The target is a DUF72 domain-containing protein from Burkholderiales.

Target sequence: MSIEVGTASWTDATLIKSGRFYPKGCTSAEARLRFYSSQFPMVEVDASYYAMPSAATSALWAERTPEHFTFNVKAFRLFTGHQTERKFFPPDIQPLLPQSDKRNLYYRDVPPDIIDEMWRRFFEAL

Starting minibinder: MIFLSIDRPNFSFSVVLPPDATREELRDYRDEVMAAVRELLARAFDRIDRDDVRAYRTADGALIFYVTTSDGLRLVVRVDR

The two are predicted to dock like this:
Amino acid sequence: MSIEVGTASWTDATLIKSGRFYPKGCTSAEARLRFYSSQFPMVEVDASYYAMPSAATSALWAERTPEHFTFNVKAFRLFTGHQTERKFFPPDIQPLLPQSDKRNLYYRDVPPDIIDEMWRRFFEAL
Amino acid sequence: MIFLSIDRPNFSFSVVLPPDATREELRDYRDEVMAAVRELLARAFDRIDRDDVRAYRTADGALIFYVTTSDGLRLVVRVDR
């Protein structure tokens, strides 16, 4: 059994505003991630709920952290079964979505082939 | 709330499904989780709001606990069994 503790994001406003965690002058996103990962074994990535990360972004995360460090990446909101506005889908996918007067879609509203492609993109980026 | 983690070098993800843990499982791990959180927080942070602890099960069988500090920071605790 192992137990890992972290925070929701390493750039959380509460964490930064406390003034007790980050050293003075540690202000860039890179400097903060390098420092954070020296103090905690894991972090939750919440930004992925709103937009799937790119492979370039995840590669930078891996470069800036020790080998044992864990990113717990939150699933894109659609995958969680939560309502997702059409505008938050990738632009190339938006015209493929079912026609509806509703602004929000749920996981089950999206054609299976499109769901599979969105999962493939999510995994490929990570 | 559902999370995904990728289990690769420097990454871990899981799907956090609606709570599937029994009340007994939540009770059994809560004290160990809180002890680990307190030890880390004593070095960096002041307090834990004990009224806001939630637990979820991942698709790969881990437990995720959310603990909120009194100043609103969300702590995430992953327990791999």

Every structure and binding effect described here is predicted by computation, not measured.

Problem: What happens when binder valine 76, in a strand, is mutated to glutamate?

Solution: The variant is a poorer predicted binder and is dropped. Neither design has a reliable pose, so contacts cannot say why.

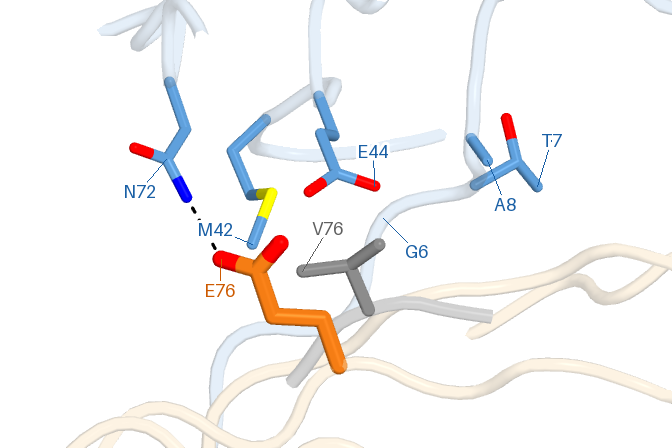
Valine 76 to glutamate near target Gly6, Ala8 and Glu44, with the old side chain gray, the new one orange and target residues blue. Here and below, any dashes link polar atoms that lie close in one sampled model; a bond that most other predictions lack is treated as absent in the text.

Problem: What if the binder's first strand takes leucine 4 to phenylalanine and serine 5 to phenylalanine?

Solution: Predicted binding is about unchanged, and the pose remains uncertain. The starting design stays the parent, the best so far.

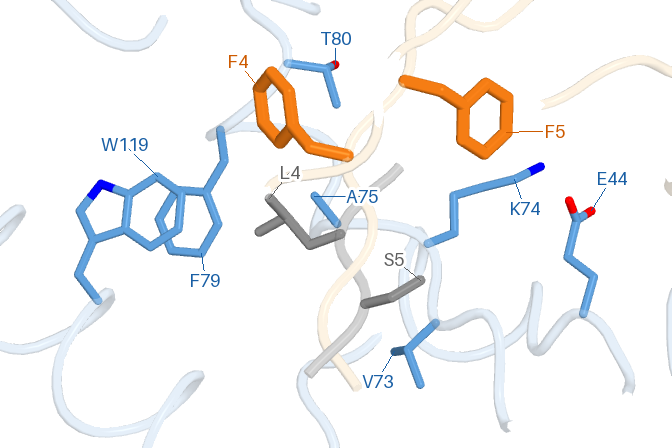
Leucine 4 and serine 5 to phenylalanine, with target Val73, Lys74 and Trp119.

Problem: How do binder proline 9 to lysine, in a strand, and valine 16 to leucine, in a loop, fare together?

Solution: This design is more likely to bind, by the model, and becomes the parent. A pose emerges, but neither new residue touches the target consistently. Removing proline may help the strand form, though neither mutation is tested alone.

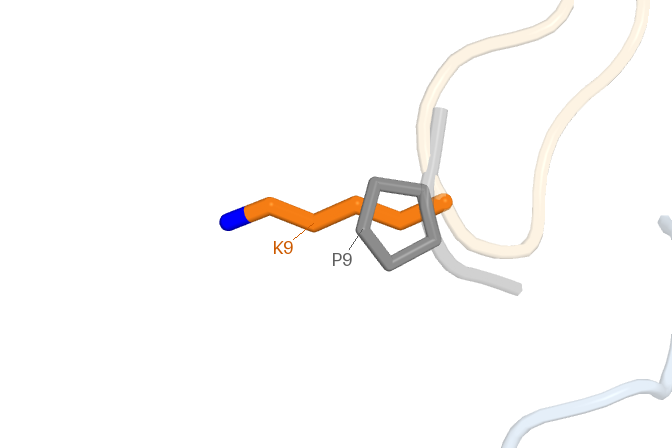
Proline 9 to lysine, with no target residue close enough to draw.

Problem: What follows from aspartate 20 to proline in a binder loop?

Solution: It is a predicted gain and is kept. Neither residue makes a lasting target contact, so the effect seems indirect, perhaps through a stiffer loop. Binder Phe11 now packs against target Ala62, and binder Ser12 and Ser14 hydrogen-bond to target Asn72, while the first strand loses several contacts.

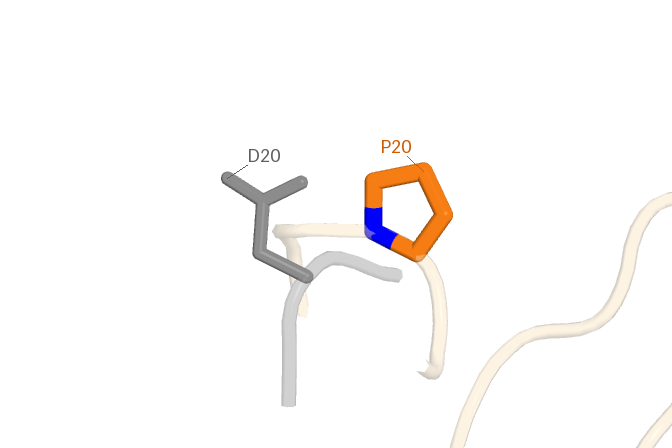
Aspartate 20 to proline, with no target residue within drawing range.

Problem: Two binder loop mutations come next, serine 14 to lysine and phenylalanine 45 to tryptophan. What is their effect?

Solution: They are expected to reduce affinity and are discarded. Lys14 loses serine's hydrogen bond to target Asn72, and Trp45 keeps target Leu15 and Phe21 but loses Phe40. The pose also shifts, and either mutation could be responsible.

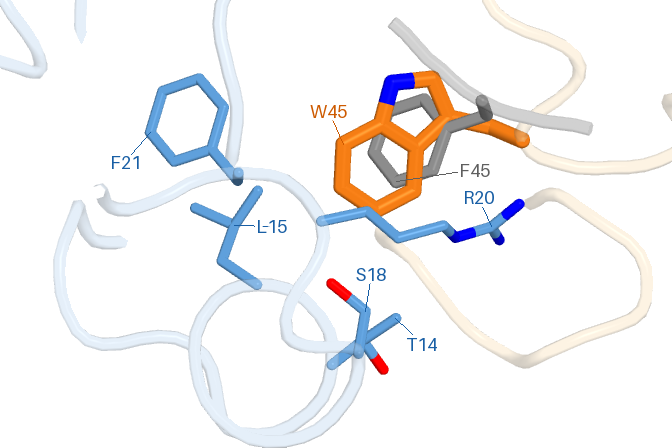
Phenylalanine 45 to tryptophan near target Leu15 and Phe21, with the old binder laid onto the new pose.

Problem: How does the binder respond to phenylalanine 13 to tryptophan with leucine 75 to tyrosine, both in strands?

Solution: It is expected to be a weaker binder, so the parent stands. Trp13 keeps the same target partners, Val73, Trp119, Phe122 and Phe123, and Tyr75 gains packing on target Thr7 and Phe40. However, hydrogen bonds to target Asn72 and Thr14 disappear, suggesting that the added bulk disturbs other contacts.

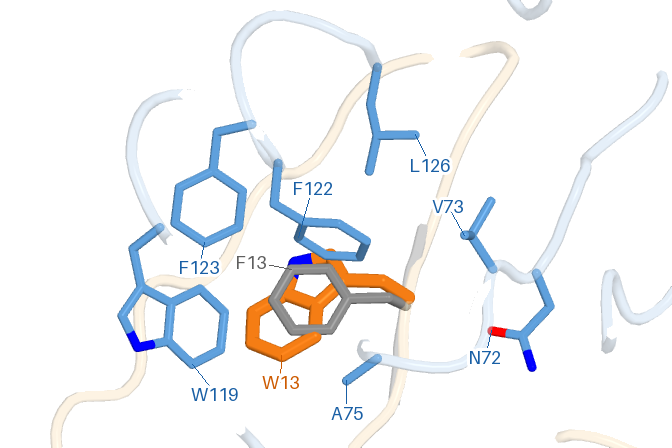
Phenylalanine 13 to tryptophan beside target Val73, Trp119, Phe122 and Phe123.

Problem: What does phenylalanine 11 to arginine do in the binder's second strand?

Solution: The result is a predicted loss, and Phe11 stays. Its ring lies against target Ser58, Trp61, Ala62 and Phe71. Arginine leaves the first two and hydrogen-bonds to target Ala62, Thr65 and Pro66, while neighboring backbone bonds to target Phe71 and Val73 vanish. The ring probably helps hold the strands together.

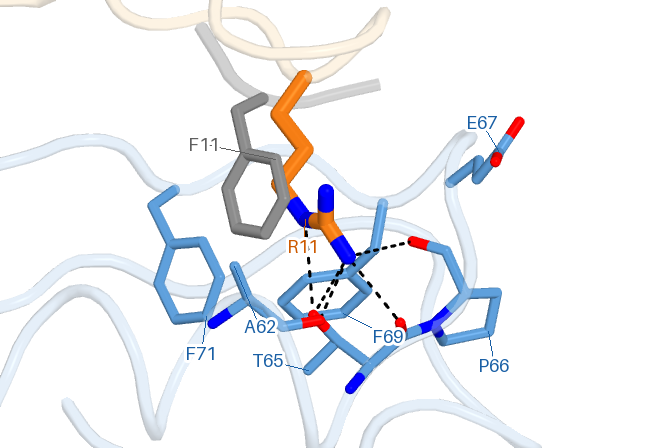
Phenylalanine 11 to arginine near target Ala62, Thr65 and Phe71, with the old binder laid onto the new pose.

Problem: What comes of phenylalanine 45 to glutamate with arginine 47 to tyrosine, in one binder loop?

Solution: The variant is far less likely to bind, by the model, and is dropped. Phe45 packs against target Leu15, Phe21 and Phe40, whereas Arg47 only grazes target Arg20. Neither replacement holds a contact. A charge plausibly suits that greasy patch badly, although the pair cannot be separated.

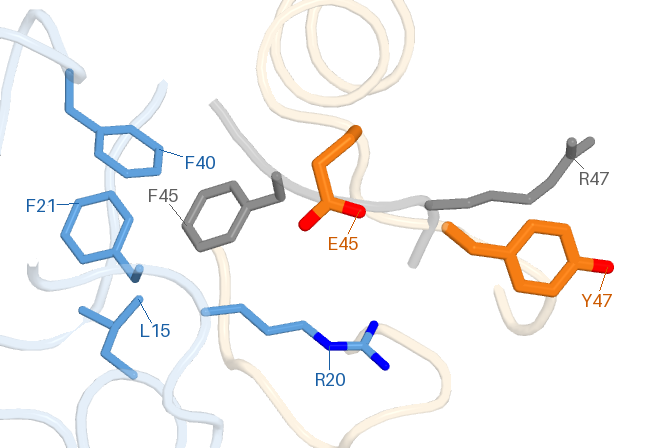
Phenylalanine 45 to glutamate and arginine 47 to tyrosine, with target Leu15, Arg20, Phe21 and Phe40.

Problem: In the binder's helix, what is the effect of valine 33 to phenylalanine?

Solution: This step yields a poorer predicted binder and is not kept. Valine brushes target Ile3, but the ring finds no stable partner. Binder Val37 and Leu40 also lose target Val5 and Phe40, so the bulk may displace the helix.

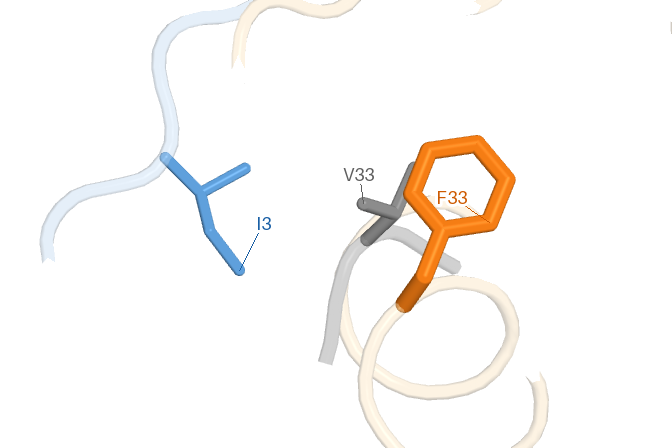
Valine 33 to phenylalanine near target Ile3.

Problem: Do isoleucine 6 to arginine and asparagine 10 to glycine, in the binder's first two strands, alter the prediction?

Solution: Expected affinity stays about level, and the parent remains. In a shifted pose, Arg6 binds target Leu126 and takes over the backbone bond that Asn10 made to target Phe71. Binder Ile2 gains target Ala75, but binder Phe11 loses packing, so the changes may cancel.

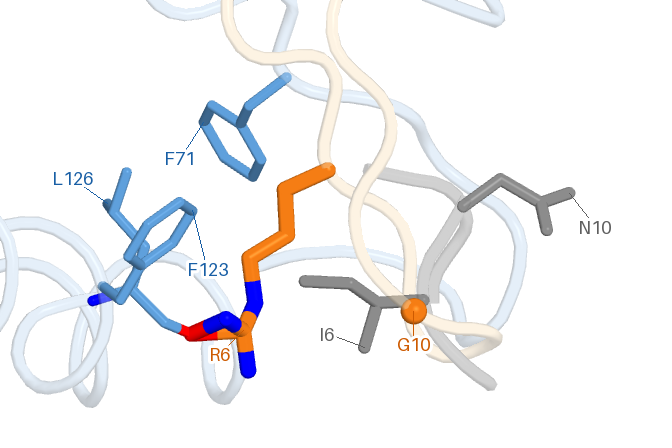
Isoleucine 6 to arginine and asparagine 10 to glycine near target Phe71, Phe123 and Leu126, with the old binder laid onto the new pose.

Problem: What about alanine 44 to histidine in a binder loop?

Solution: The mutation is expected to enhance affinity and joins the parent. Alanine scarcely reaches target Phe21, while histidine packs against Phe21 and Gln39 and hydrogen-bonds to the latter. A polar ring seems to suit this mixed surface. Binder Leu41 also gains target Phe40, though binder Phe45 gives up Phe21.

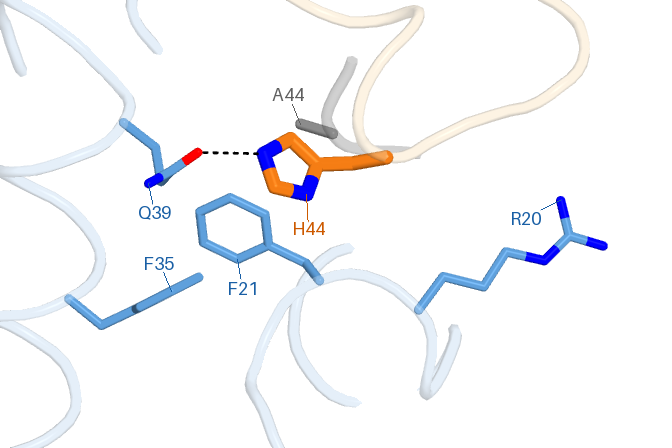
Alanine 44 to histidine beside target Phe21 and Gln39, with the old binder laid onto the new pose.

Problem: In the same loop, how does aspartate 46 to tryptophan compare?

Solution: Predicted binding hardly moves, and the mutation is left behind. A salt bridge with target Arg20 is traded for packing on target Leu15, and binder His44 loses its hydrogen bond. The salt bridge appears replaceable.

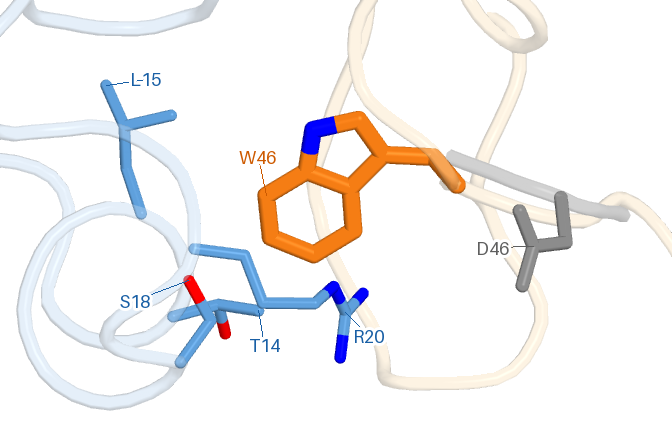
Aspartate 46 to tryptophan near target Leu15 and Arg20, with the old binder laid onto the new pose.

Problem: What happens with arginine 74 to glutamate in the binder's fifth strand?

Solution: Affinity is expected to fall, so Arg74 stays. The backbone bond to target Ala8 survives, but packing there and salt bridges with target Asp12 and Asp46 are lost. These aspartates probably repel glutamate.

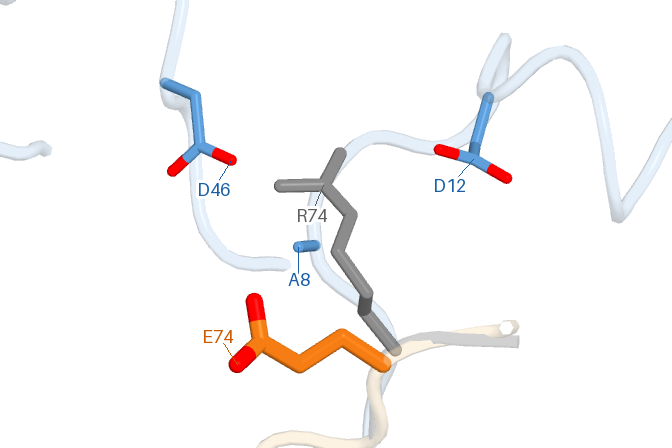
Arginine 74 to glutamate, with target Ala8, Asp12 and Asp46.

Problem: How does that strand respond to leucine 73 to lysine with valine 76 to glycine?

Solution: The predicted loss is large, and both are discarded. In the parent, Leu73 packs on target Thr14 and Leu15, while Val76 packs on target Ala8 and Glu44 and makes a backbone bond to Gly6. The variant has no reliable pose. Lysine may suit its patch poorly, and glycine may loosen the strand.

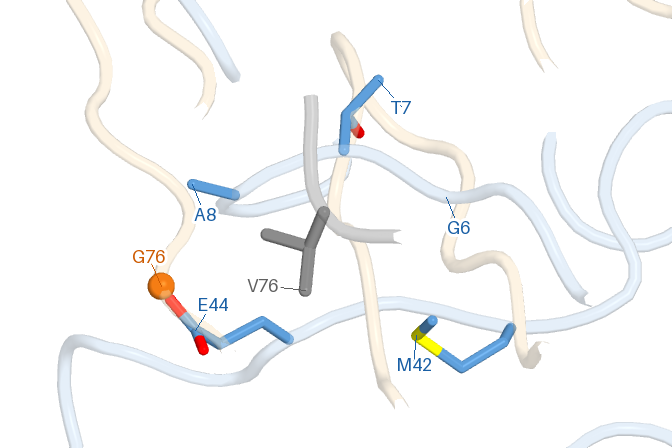
Valine 76 to glycine near target Gly6, Ala8 and Glu44, with the variant laid onto the earlier design's pose.

Problem: And binder valine 76 to isoleucine?

Solution: It is about as likely to bind, by the model, and the parent is retained. Isoleucine keeps valine's contacts and adds target Thr7 and Met42. Branched, nonpolar side chains seem to fit here, with no evident reward for extra size.

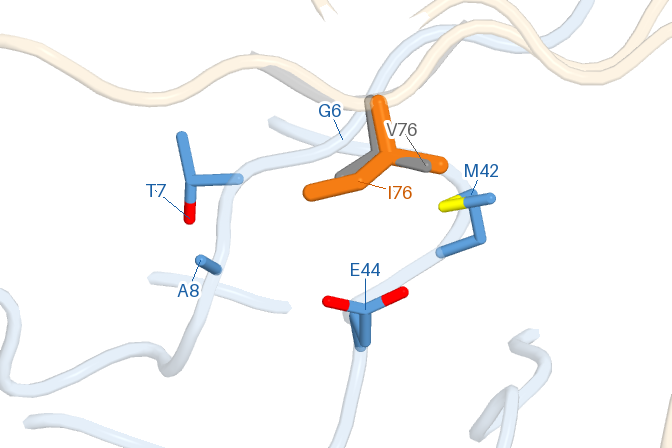
Valine 76 to isoleucine, with target Gly6, Thr7, Ala8, Met42 and Glu44.

Problem: What results from binder aspartate 46 to asparagine together with leucine 73 to aspartate?

Solution: The pair gives a poorer predicted binder and is dropped. Asn46 loses the salt bridge with target Arg20, which binder Asp73 and Asp71 now engage. That apparently fails to make up for changes that include leucine's lost packing on target Thr14 and Leu15.

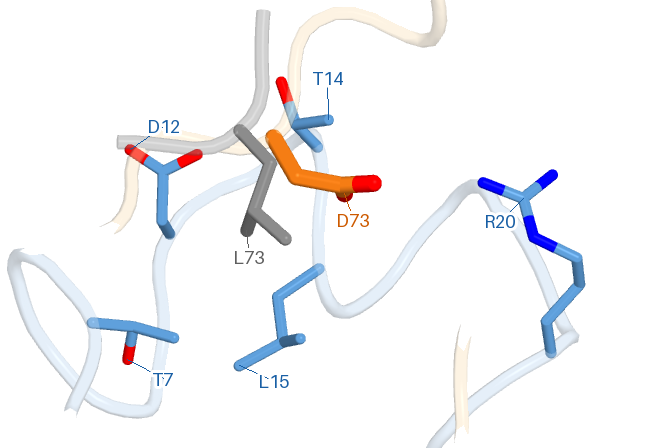
Leucine 73 to aspartate near target Thr14, Leu15 and Arg20.

Problem: How do leucine 41 to glutamate, in the binder's helix, and leucine 73 to methionine fare?

Solution: They are expected to reduce affinity, leaving the parent in place. Glu41 loses target Phe40, and Met73 keeps target Leu15 but not Thr14. Other helix contacts with target Met1, Val5 and Phe40 go too, perhaps because a charge unsettles that nonpolar face.

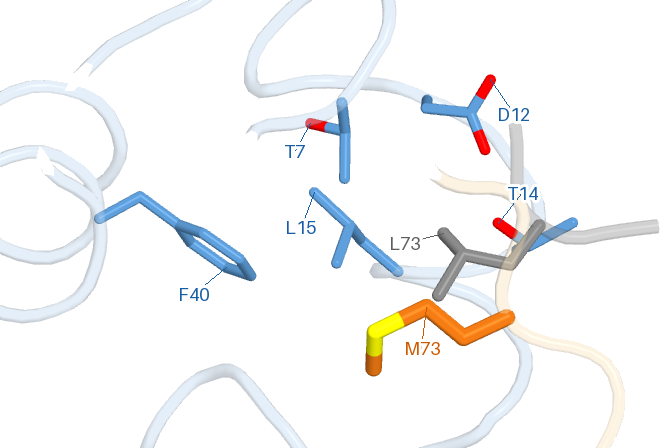
Leucine 73 to methionine near target Thr14, Leu15 and Phe40.

Problem: What is the effect of valine 37 to alanine, in the binder's helix, with aspartate 80 to asparagine, in its fifth strand?

Solution: This variant is expected to be a stronger binder, and both mutations are kept. Asp80 sits near the like charge of target Glu4. Neutral Asn80 avoids that repulsion and adds a hydrogen bond to target Ser2, while Ala37 mostly withdraws from target Val5. Charge relief is a plausible cause, but it is not isolated.

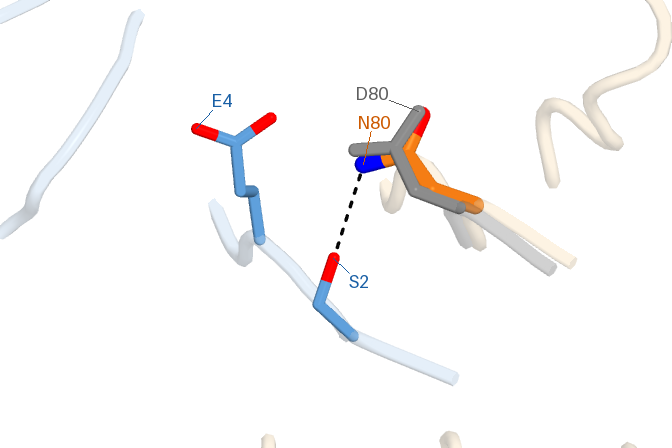
Aspartate 80 to asparagine beside target Ser2 and Glu4.

This design is the best overall, a far better predicted binder than the start, with a confidently modelled interface. It carries Lys9, Leu16, Pro20, Ala37, His44 and Asn80.

Final sequence: MIFLSIDRKNFSFSVLLPPPATREELRDYRDEVMAAARELLARHFDRIDRDDVRAYRTADGALIFYVTTSDGLRLVVRVNR

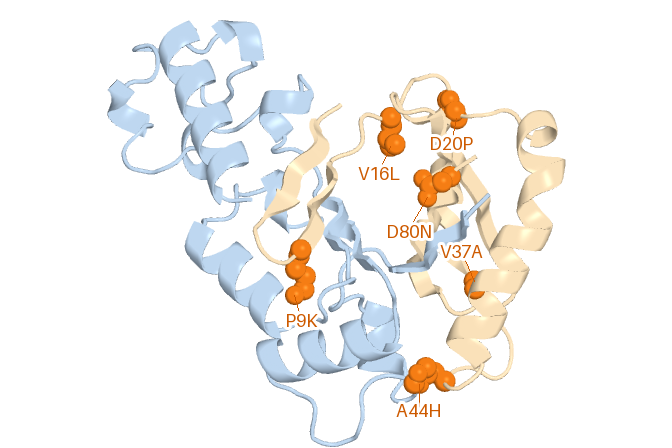
The final complex, with the target pale blue, the binder pale orange and side chains that differ from the start as orange spheres.

The predictions favor a binder that pairs backbones with the target in two places: binder residues 74, 76, 78 and 80 along target Ala8, Gly6, Glu4 and Ser2, and binder Ser12 against target Phe71 and Val73. The first pairing appears best served by a positive charge at 74 facing target Asp12, valine or isoleucine at 76, and probably a neutral polar residue at 80.

Elsewhere on the binder, they favor an aromatic ring at 11 against target Trp61 and Phe71, and histidine at 44 between target Phe21 and Gln39. Evidence from paired mutations also supports keeping Leu41 against target Phe40, Leu73 against target Thr14 and Leu15, and Phe45, which ends up against target Ser18 and Arg20. They disfavor glutamate at 74 or 76, arginine at 11, a bulky ring at 33 and, less certainly, charges at 41, 45 and 73.